Q: The target is an Hsp20-family heat shock protein from Lentisphaera.

Target sequence: MKHKVQPLVDIVDSAENFYLYFDLPGVNESDLDVGVEGHVLSVQAKQLIGDPDKPETYREKNYECHYELGETIDVEKIKAKLDQGVLKLDLPKIAKKGPSKIKIDVA

Starting antibody Fv, numbered sequentially along each chain: VH: QVQLQQSGAELVKPGASVKLSCKASGYDFTEYVMHWVKQRPGQGLEWIGEILVGLIPINYNQIFEGKATLTVDKSSTTAYLQLSSLTSEDSAVYYCARREKEIGAMAYWGQGTSVTVSS VL: DIVMTQSPSSLTVTAGEKVTMTCKSSQSVISRFNGKDELTWYQQIPGQPPKLLIYWASDRQSGVPDRFTGSGSGTDFTLTISSVQAEDLAVYYCQNPHRGLVTFGVGTKLELK

In silico complex, binder last:
Amino acid sequence: MKHKVQPLVDIVDSAENFYLYFDLPGVNESDLDVGVEGHVLSVQAKQLIGDPDKPETYREKNYECHYELGETIDVEKIKAKLDQGVLKLDLPKIAKKGPSKIKIDVA
Amino acid sequence: QVQLQQSGAELVKPGASVKLSCKASGYDFTEYVMHWVKQRPGQGLEWIGEILVGLIPINYNQIFEGKATLTVDKSSTTAYLQLSSLTSEDSAVYYCARREKEIGAMAYWGQGTSVTVSS
Amino acid sequence: DIVMTQSPSSLTVTAGEKVTMTCKSSQSVISRFNGKDELTWYQQIPGQPPKLLIYWASDRQSGVPDRFTGSGSGTDFTLTISSVQAEDLAVYYCQNPHRGLVTFGVGTKLELK
């Protein structure tokens, strides 16, 4: 049975990063695939429930979501960490250029 | 002067769809999460969902899945709420509200859009 | 899912009285990101959108009068109005704004005699 479930996600917004926290209970790193292609972030995960040696108790729960990232996200610097069923993604923002003084060379 | 300007009142028939708008101004639209909230006459506030402009992870209240669709248009700085298969239970005021960074509260609200579903 | 239970459902008081209302969450609202209680209070005057009063259980939003005080932690929270004014006639909602789901309490209606 191939039902795809969108995981619960908490969004934390700071000045320099977005942080996304996905609840993926019972998902091991080997069953988790996080990737970016172009500006699309994909999270795919498989949770195995029950005993695979007892088919009547066994099922898969498949998490899948795709997010279109805006231009302000530095896709080259995205970091991922899985800890105790929570996937944390760090989505760094491209630094905005503020006012600056122009350097004067006095050779 | 953050401002959220919502579209006008809607009178619609059962079974139809409606698309409500929330025009944002006075801030960088792509940096903030937008919430939508429903309030039936004389009743409390009911969260519909949220959308992060510039990222599209959409969280919905489970009871609105299949009923509500949240979208944004970056070029017009407008958030949209589409409601499908309307019934009398969808008659309410619908608010958009911006989530504040760090504190996570809704400090800026639109004026609300009244939707009336009547046969 | 978090359930937010507010009490009482309504209060009728005289201007100048102290008013206390409560909000209980079915589970801890402590943020896993910053350790703050993610408990927010809103005021809604009839015919108007909600207005943010208190965030992080006890921090007043800019422009909110000192008579509004939020307190509590974990699962039990209180909004106190030290001396009720006529303009405080409203419904007051508590809310948990995080955890992937946003949940409002059903509200406490404040009426003046």
């Amino acid at each position: 049975m191939k039902h795809k479930v969108q995981p619960l996600v908490d969004i934390v917004d700071s000045a320099e990063n977005f942080y996304l926290y996905f609840d993926l209970p019972g998902v091991n790193e080997s069953d988790l695939d996080v990737g970016v292609e172009g500006h699309v972030l994909s999270v795919q995960a498989k949770q195995l429930i029950g005993d695979p040696d007892k088919p009547e108790t066994y099922r898969e729960k498949n998490y899948e979501c795709h997010y279109e990232l805006g231009e302000t996200i530095d896709v080259e610097k995205i970091k991922a960490k899985l800890d105790q069923g929570v996937l944390k993604l760090d989505l760094p923002k491209i630094a905005k250029k503020g006012p600056s003084k122009i350097k004067i060379d006095v050779a | 002067q953050v401002q959220l300007q919502q579209s006008g009142a809607e009178l619609v028939k059962p079974g139809a769809s409606v698309k409500l708008s929330c025009k944002a101004s006075g801030y960088d639209f792509t940096e903030y999460v937008m919430h939508w909230v429903k309030q039936r006459p004389g009743q409390g506030l009911e969260w519909i969902g949220e959308i992060l402009v510039g990222l599209i992870p959409i969280n919905y209240n489970q009871i609105f899945e299949g009923k509500a669709t949240l979208t944004v248009d970056k070029s017009s700085t407008t958030a949209y709420l589409q409601l499908s298969s309307l019934t009398s239970e969808d008659s309410a005021v619908y608010y958009c509200a911006r989530r504040e960074k760090e504190i996570g509260a809704m400090a800026y609200w639109g004026q609300g859009t009244s939707v009336t579903v009547s046969s | 899912d978090i359930v937010m239970t507010q009490s009482p459902s309504s209060l009728t008081v005289t201007a100048g009285e102290k008013v206390t209302m409560t909000c209980k969450s079915s589970q801890s609202v402590i943020s896993r990101f910053n350790g703050k209680d993610e408990l927010t209070w809103y005021q809604q005057i009839p015919g108007q959108p909600p207005k943010l009063l208190i965030y992080w259980a006890s921090d007043r939003q800019s422009g909110v009068p000192d008579r509004f005080t939020g307190s509590g932690s974990g699962t039990d929270f209180t909004l106190t109005i030290s001396s009720v004014q006529a303009e405080d006639l409203a419904v007051y909602y508590c809310q948990n704004p995080h955890r992937g789901l946003v949940t409002f309490g059903v509200g406490t209606k404040l009426e003046l005699k």

A: All structures and binding outcomes here are computed, and none has been measured.

Q: What does light-chain R32I do?

A: It is predicted to bind worse. In CDR-L1, the arginine forms salt bridges with target D10 and D23 and rests against Y21. With isoleucine, which cannot pair with those acids, no reliable binding pose emerges.

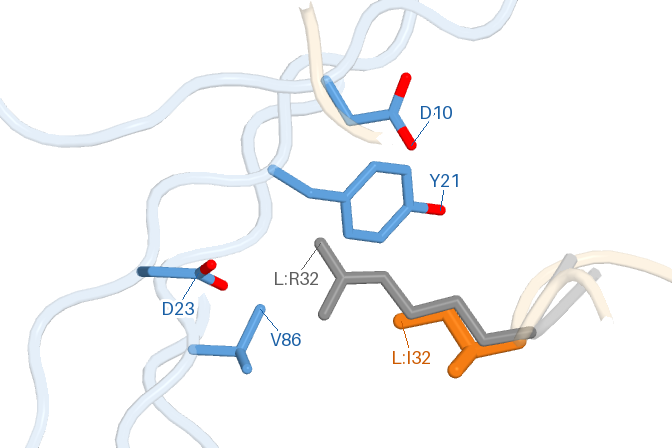
Light-chain R32I beside target D10, Y21 and D23, with the old side chain gray, the new one orange and target residues blue. The close-ups each come from a single predicted structure, whose polar contacts are dashed; the text counts only contacts that most of the models share.

Q: What about heavy-chain L55E + light-chain R99S?

A: The modelled interaction hardly changes. Heavy-chain L55, in CDR-H2, only grazes target E68 and L69, and glutamate finds no lasting contact. In CDR-L3, a backbone hydrogen bond to target D10 gives way to serine packing on I11 and bonding to its backbone, perhaps an even trade.

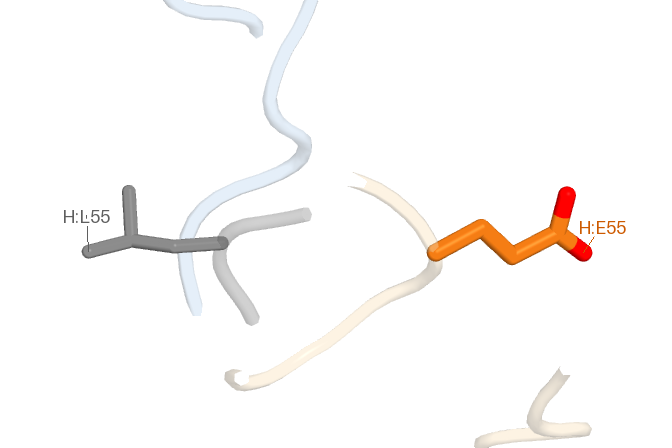
Heavy-chain L55E, with the old binder overlaid on the new pose and no target residue near enough to draw.

Q: And heavy-chain K101L?

A: The modelled interaction gets stronger, and this becomes the working design. The CDR-H3 lysine lies against target D13 but also near the positive K93. Leucine keeps the D13 contact and adds S14, and removing the charge probably relieves repulsion.

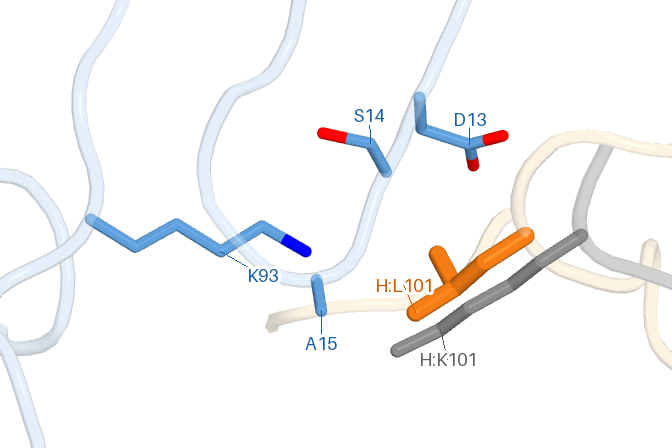
Heavy-chain K101L with target D13, S14 and K93.

Q: How does heavy-chain P57I fare?

A: It is predicted to bind far better and is carried forward. In CDR-H2, proline touches target Q6, V9 and Y67, while isoleucine reaches a hydrophobic patch of V9, I11, L20 and Y67. Other contacts shift too: heavy-chain E31 gains a salt bridge to target K93, and light-chain G100 loses its backbone bond to target D10. Better packing, a backbone freed of proline, or both could be responsible.

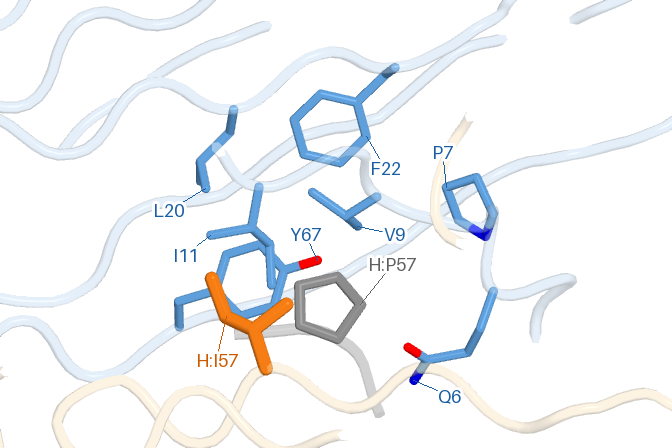
Heavy-chain P57I among target Q6, V9, I11, L20 and Y67.

Q: What happens with light-chain F33D?

A: Predicted binding stays about level, so the working design stands. This CDR-L1 phenylalanine lies on target V12 and Y19. Aspartate keeps V12 and hydrogen-bonds to Y21, which may offset the lost aromatic contact.

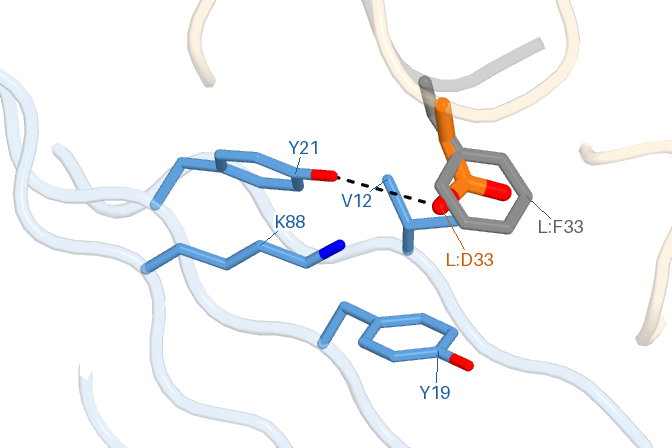
Light-chain F33D with target V12, Y19 and Y21.

Q: And heavy-chain N59S?

A: The modelled interaction gets weaker. The CDR-H2 asparagine packs against target L8 and hydrogen-bonds to the backbone of V9. Serine, apparently too short, merely brushes V9, and heavy-chain I57 loses its own contact with that residue.

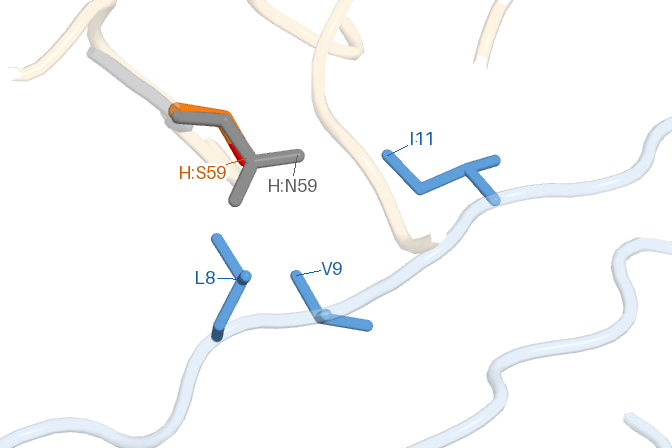
Heavy-chain N59S near target L8, V9 and I11.

Q: What about heavy-chain N59T?

A: This variant is also predicted to bind worse. Threonine loses the same contacts, and heavy-chain E102 loses a bond to the backbone of target A15, although light-chain F33 picks up target Y21. Neither small hydroxyl residue seems to have the reach of asparagine's amide.

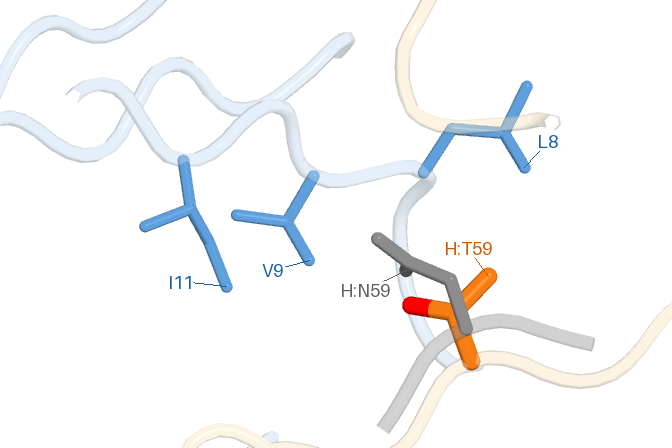
Heavy-chain N59T near target L8, V9 and I11.

Q: What comes of heavy-chain D28S + I57A?

A: There is little change in predicted binding, and neither mutation is kept. In CDR-H1, serine gives up the salt bridge to target K96, and heavy-chain E31 loses its bridge to K93. Alanine retains only target Y67, but heavy-chain L55 now covers L20 and Y67, and heavy-chain N59 packs on V9. Neighbors may be compensating, or much of the earlier gain may have come from removing proline.

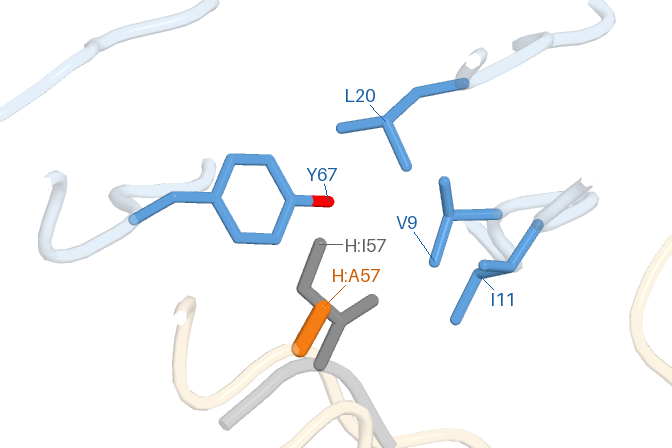
Heavy-chain I57A with target V9, I11, L20 and Y67.

Q: And heavy-chain D28S + light-chain F33G?

A: Again the modelled interaction is about the same. The salt bridges to target K96 and K93 both go, and glycine only skims target V12 and Y21 where the ring lay on V12 and Y19. The contacts do not explain why these losses cost so little.

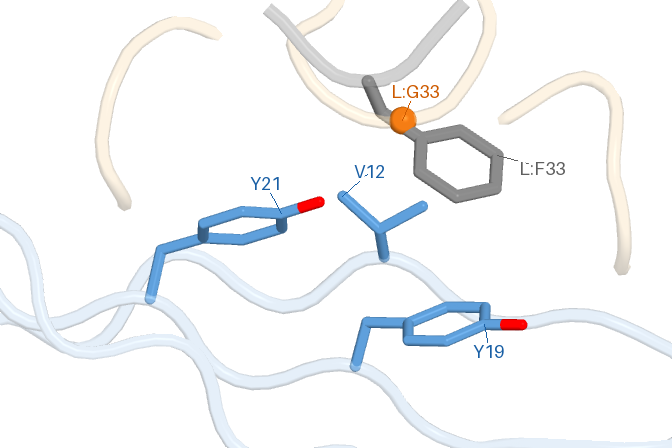
Light-chain F33G with target V12, Y19 and Y21.

Q: What does heavy-chain E50H + light-chain F33H do?

A: The pair is predicted to bind better, and both mutations join the working design. Light-chain H33 keeps target V12 and Y19 and adds packing and a hydrogen bond with Y21, as suits a polar ring. Heavy-chain position 50, in CDR-H2, goes from grazing target V9 and I11 to grazing only I11, though it also sheds a negative charge. Neither mutation appears alone, so the credit cannot be assigned.

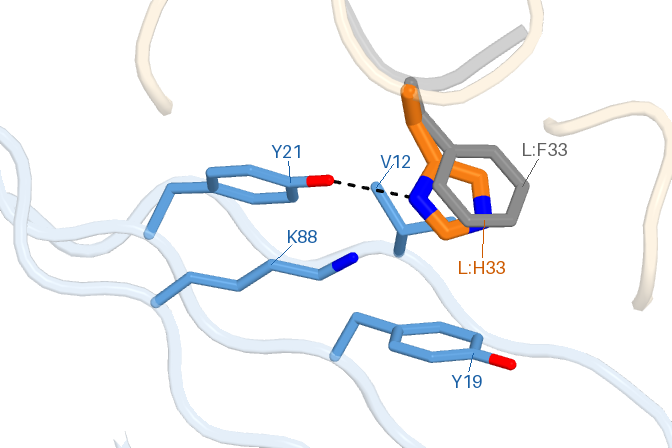
Light-chain F33H with target V12, Y19 and Y21.

Q: How does light-chain R32K compare?

A: It weakens the modelled interaction. Lysine still lies on target Y21, but both salt bridges, to D10 and D23, disappear. Together with the isoleucine result, this suggests the site needs arginine's long reach and broad guanidinium group as well as its charge.

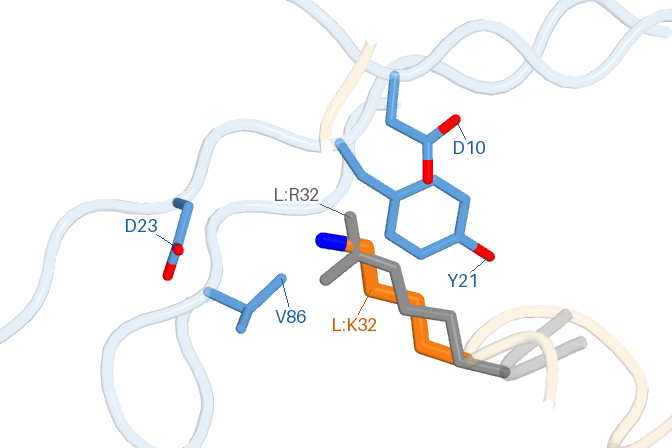
Light-chain R32K with target D10, Y21 and D23.

Q: And heavy-chain E31Q?

A: Predicted binding is essentially unchanged, and glutamate stays. Its salt bridge from CDR-H1 to target K93 becomes a hydrogen bond with some packing, so a neutral polar partner appears sufficient.

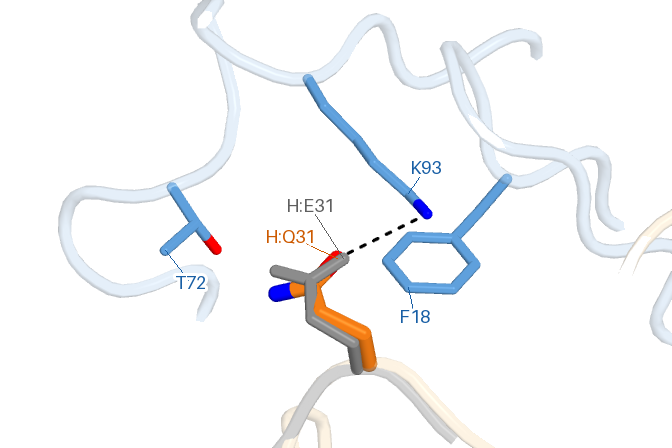
Heavy-chain E31Q near target F18, T72 and K93.

Q: What about light-chain L101I?

A: The modelled interaction holds steady, and leucine remains. Both side chains pack from CDR-L3 against target L8, a hydrophobic contact that seems to tolerate either branching pattern.

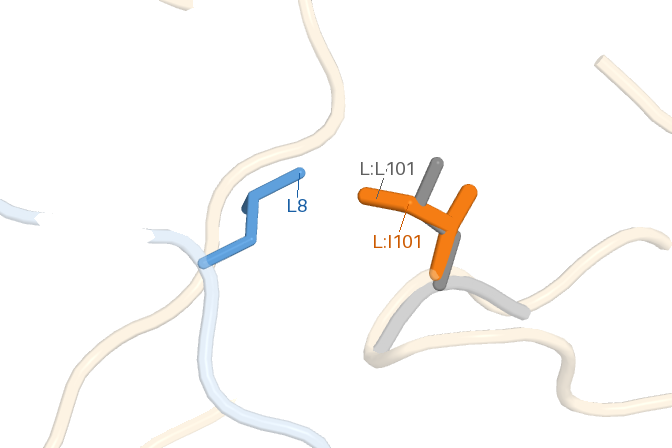
Light-chain L101I against target L8.

Q: What happens with heavy-chain R99S + L101Q?

A: This variant is predicted to bind about as well, and is not adopted. In CDR-H3, arginine bonds to the backbone of target I11 and forms a salt bridge with D13, whereas serine makes no consistent contact. Glutamine keeps leucine's packing on D13 and S14 and adds a hydrogen bond to D13, possibly making up the loss. Like leucine, it brings no positive charge toward target K93.

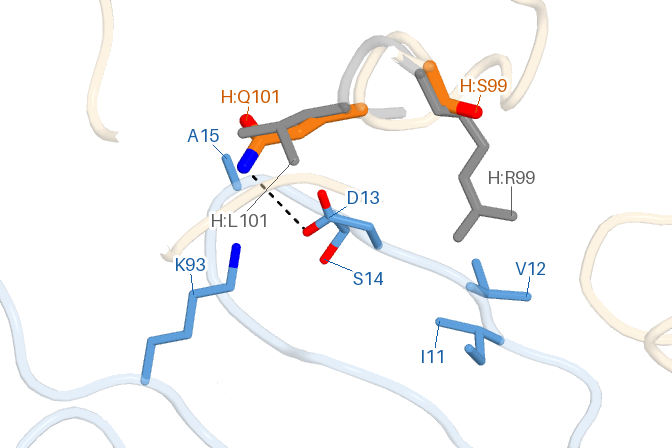
Heavy-chain R99S + L101Q with target I11, D13, S14 and K93.

Q: And heavy-chain L52Y?

A: The modelled interaction gets weaker. This CDR-H2 leucine touches both target I11 and F18, while tyrosine keeps only F18. Heavy-chain L55 gains contact with F18, but heavy-chain R99 loses its salt bridge to target D13. The larger ring may fit poorly and disturb its neighbors.

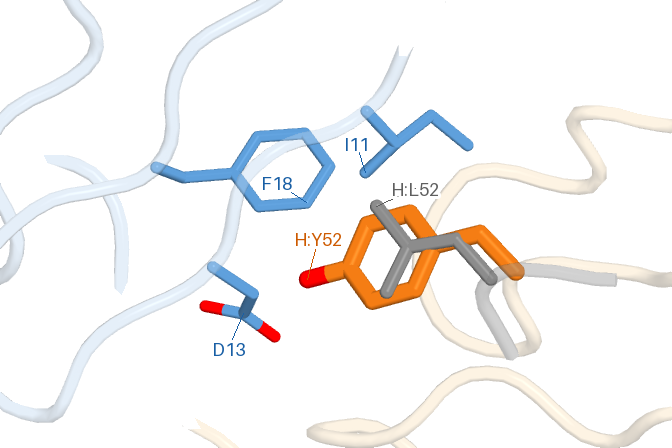
Heavy-chain L52Y with target I11, D13 and F18.

Q: Which design is best overall?

A: The one carrying heavy-chain E50H + P57I + K101L and light-chain F33H. It is predicted to bind far better than the start, with a confidently modelled interface.

Final sequence: VH: QVQLQQSGAELVKPGASVKLSCKASGYDFTEYVMHWVKQRPGQGLEWIGHILVGLIIINYNQIFEGKATLTVDKSSTTAYLQLSSLTSEDSAVYYCARRELEIGAMAYWGQGTSVTVSS VL: DIVMTQSPSSLTVTAGEKVTMTCKSSQSVISRHNGKDELTWYQQIPGQPPKLLIYWASDRQSGVPDRFTGSGSGTDFTLTISSVQAEDLAVYYCQNPHRGLVTFGVGTKLELK

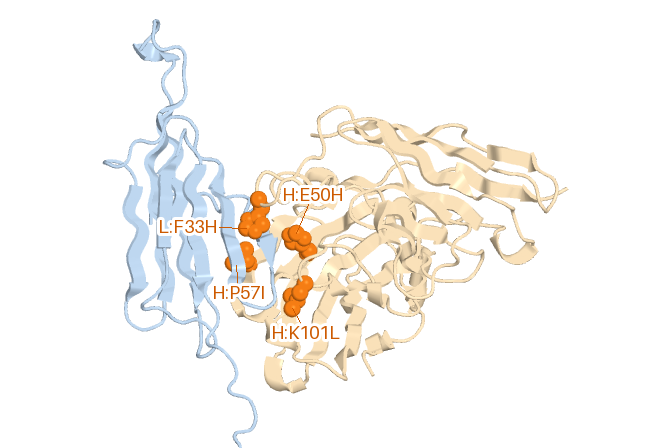
The final complex, with the target pale blue, the binder pale orange and side chains that differ from the start as orange spheres.

Q: What does this target want from a binder?

A: The predictions favor arginine at light-chain 32, bridging target D10 and D23, and asparagine at heavy-chain 59, reaching the backbone of target V9. Around the hydrophobic patch of target V9, I11, F18, L20 and Y67, they favor leucine at heavy-chain 52 and isoleucine at heavy-chain 57, where alanine is tolerated in a paired variant. Heavy-chain 101 does well with an uncharged side chain against target D13 and S14.

Histidine at light-chain 33, against the target's tyrosines, is favored together with histidine at heavy-chain 50, though position 33 accepts quite different residues. Heavy-chain 31 takes glutamate or glutamine, and light-chain 101 takes leucine or isoleucine.

The predictions argue against isoleucine or lysine at light-chain 32 and, on the heavy chain, against tyrosine at 52, proline at 57, serine or threonine at 59, and lysine at 101, close to target K93.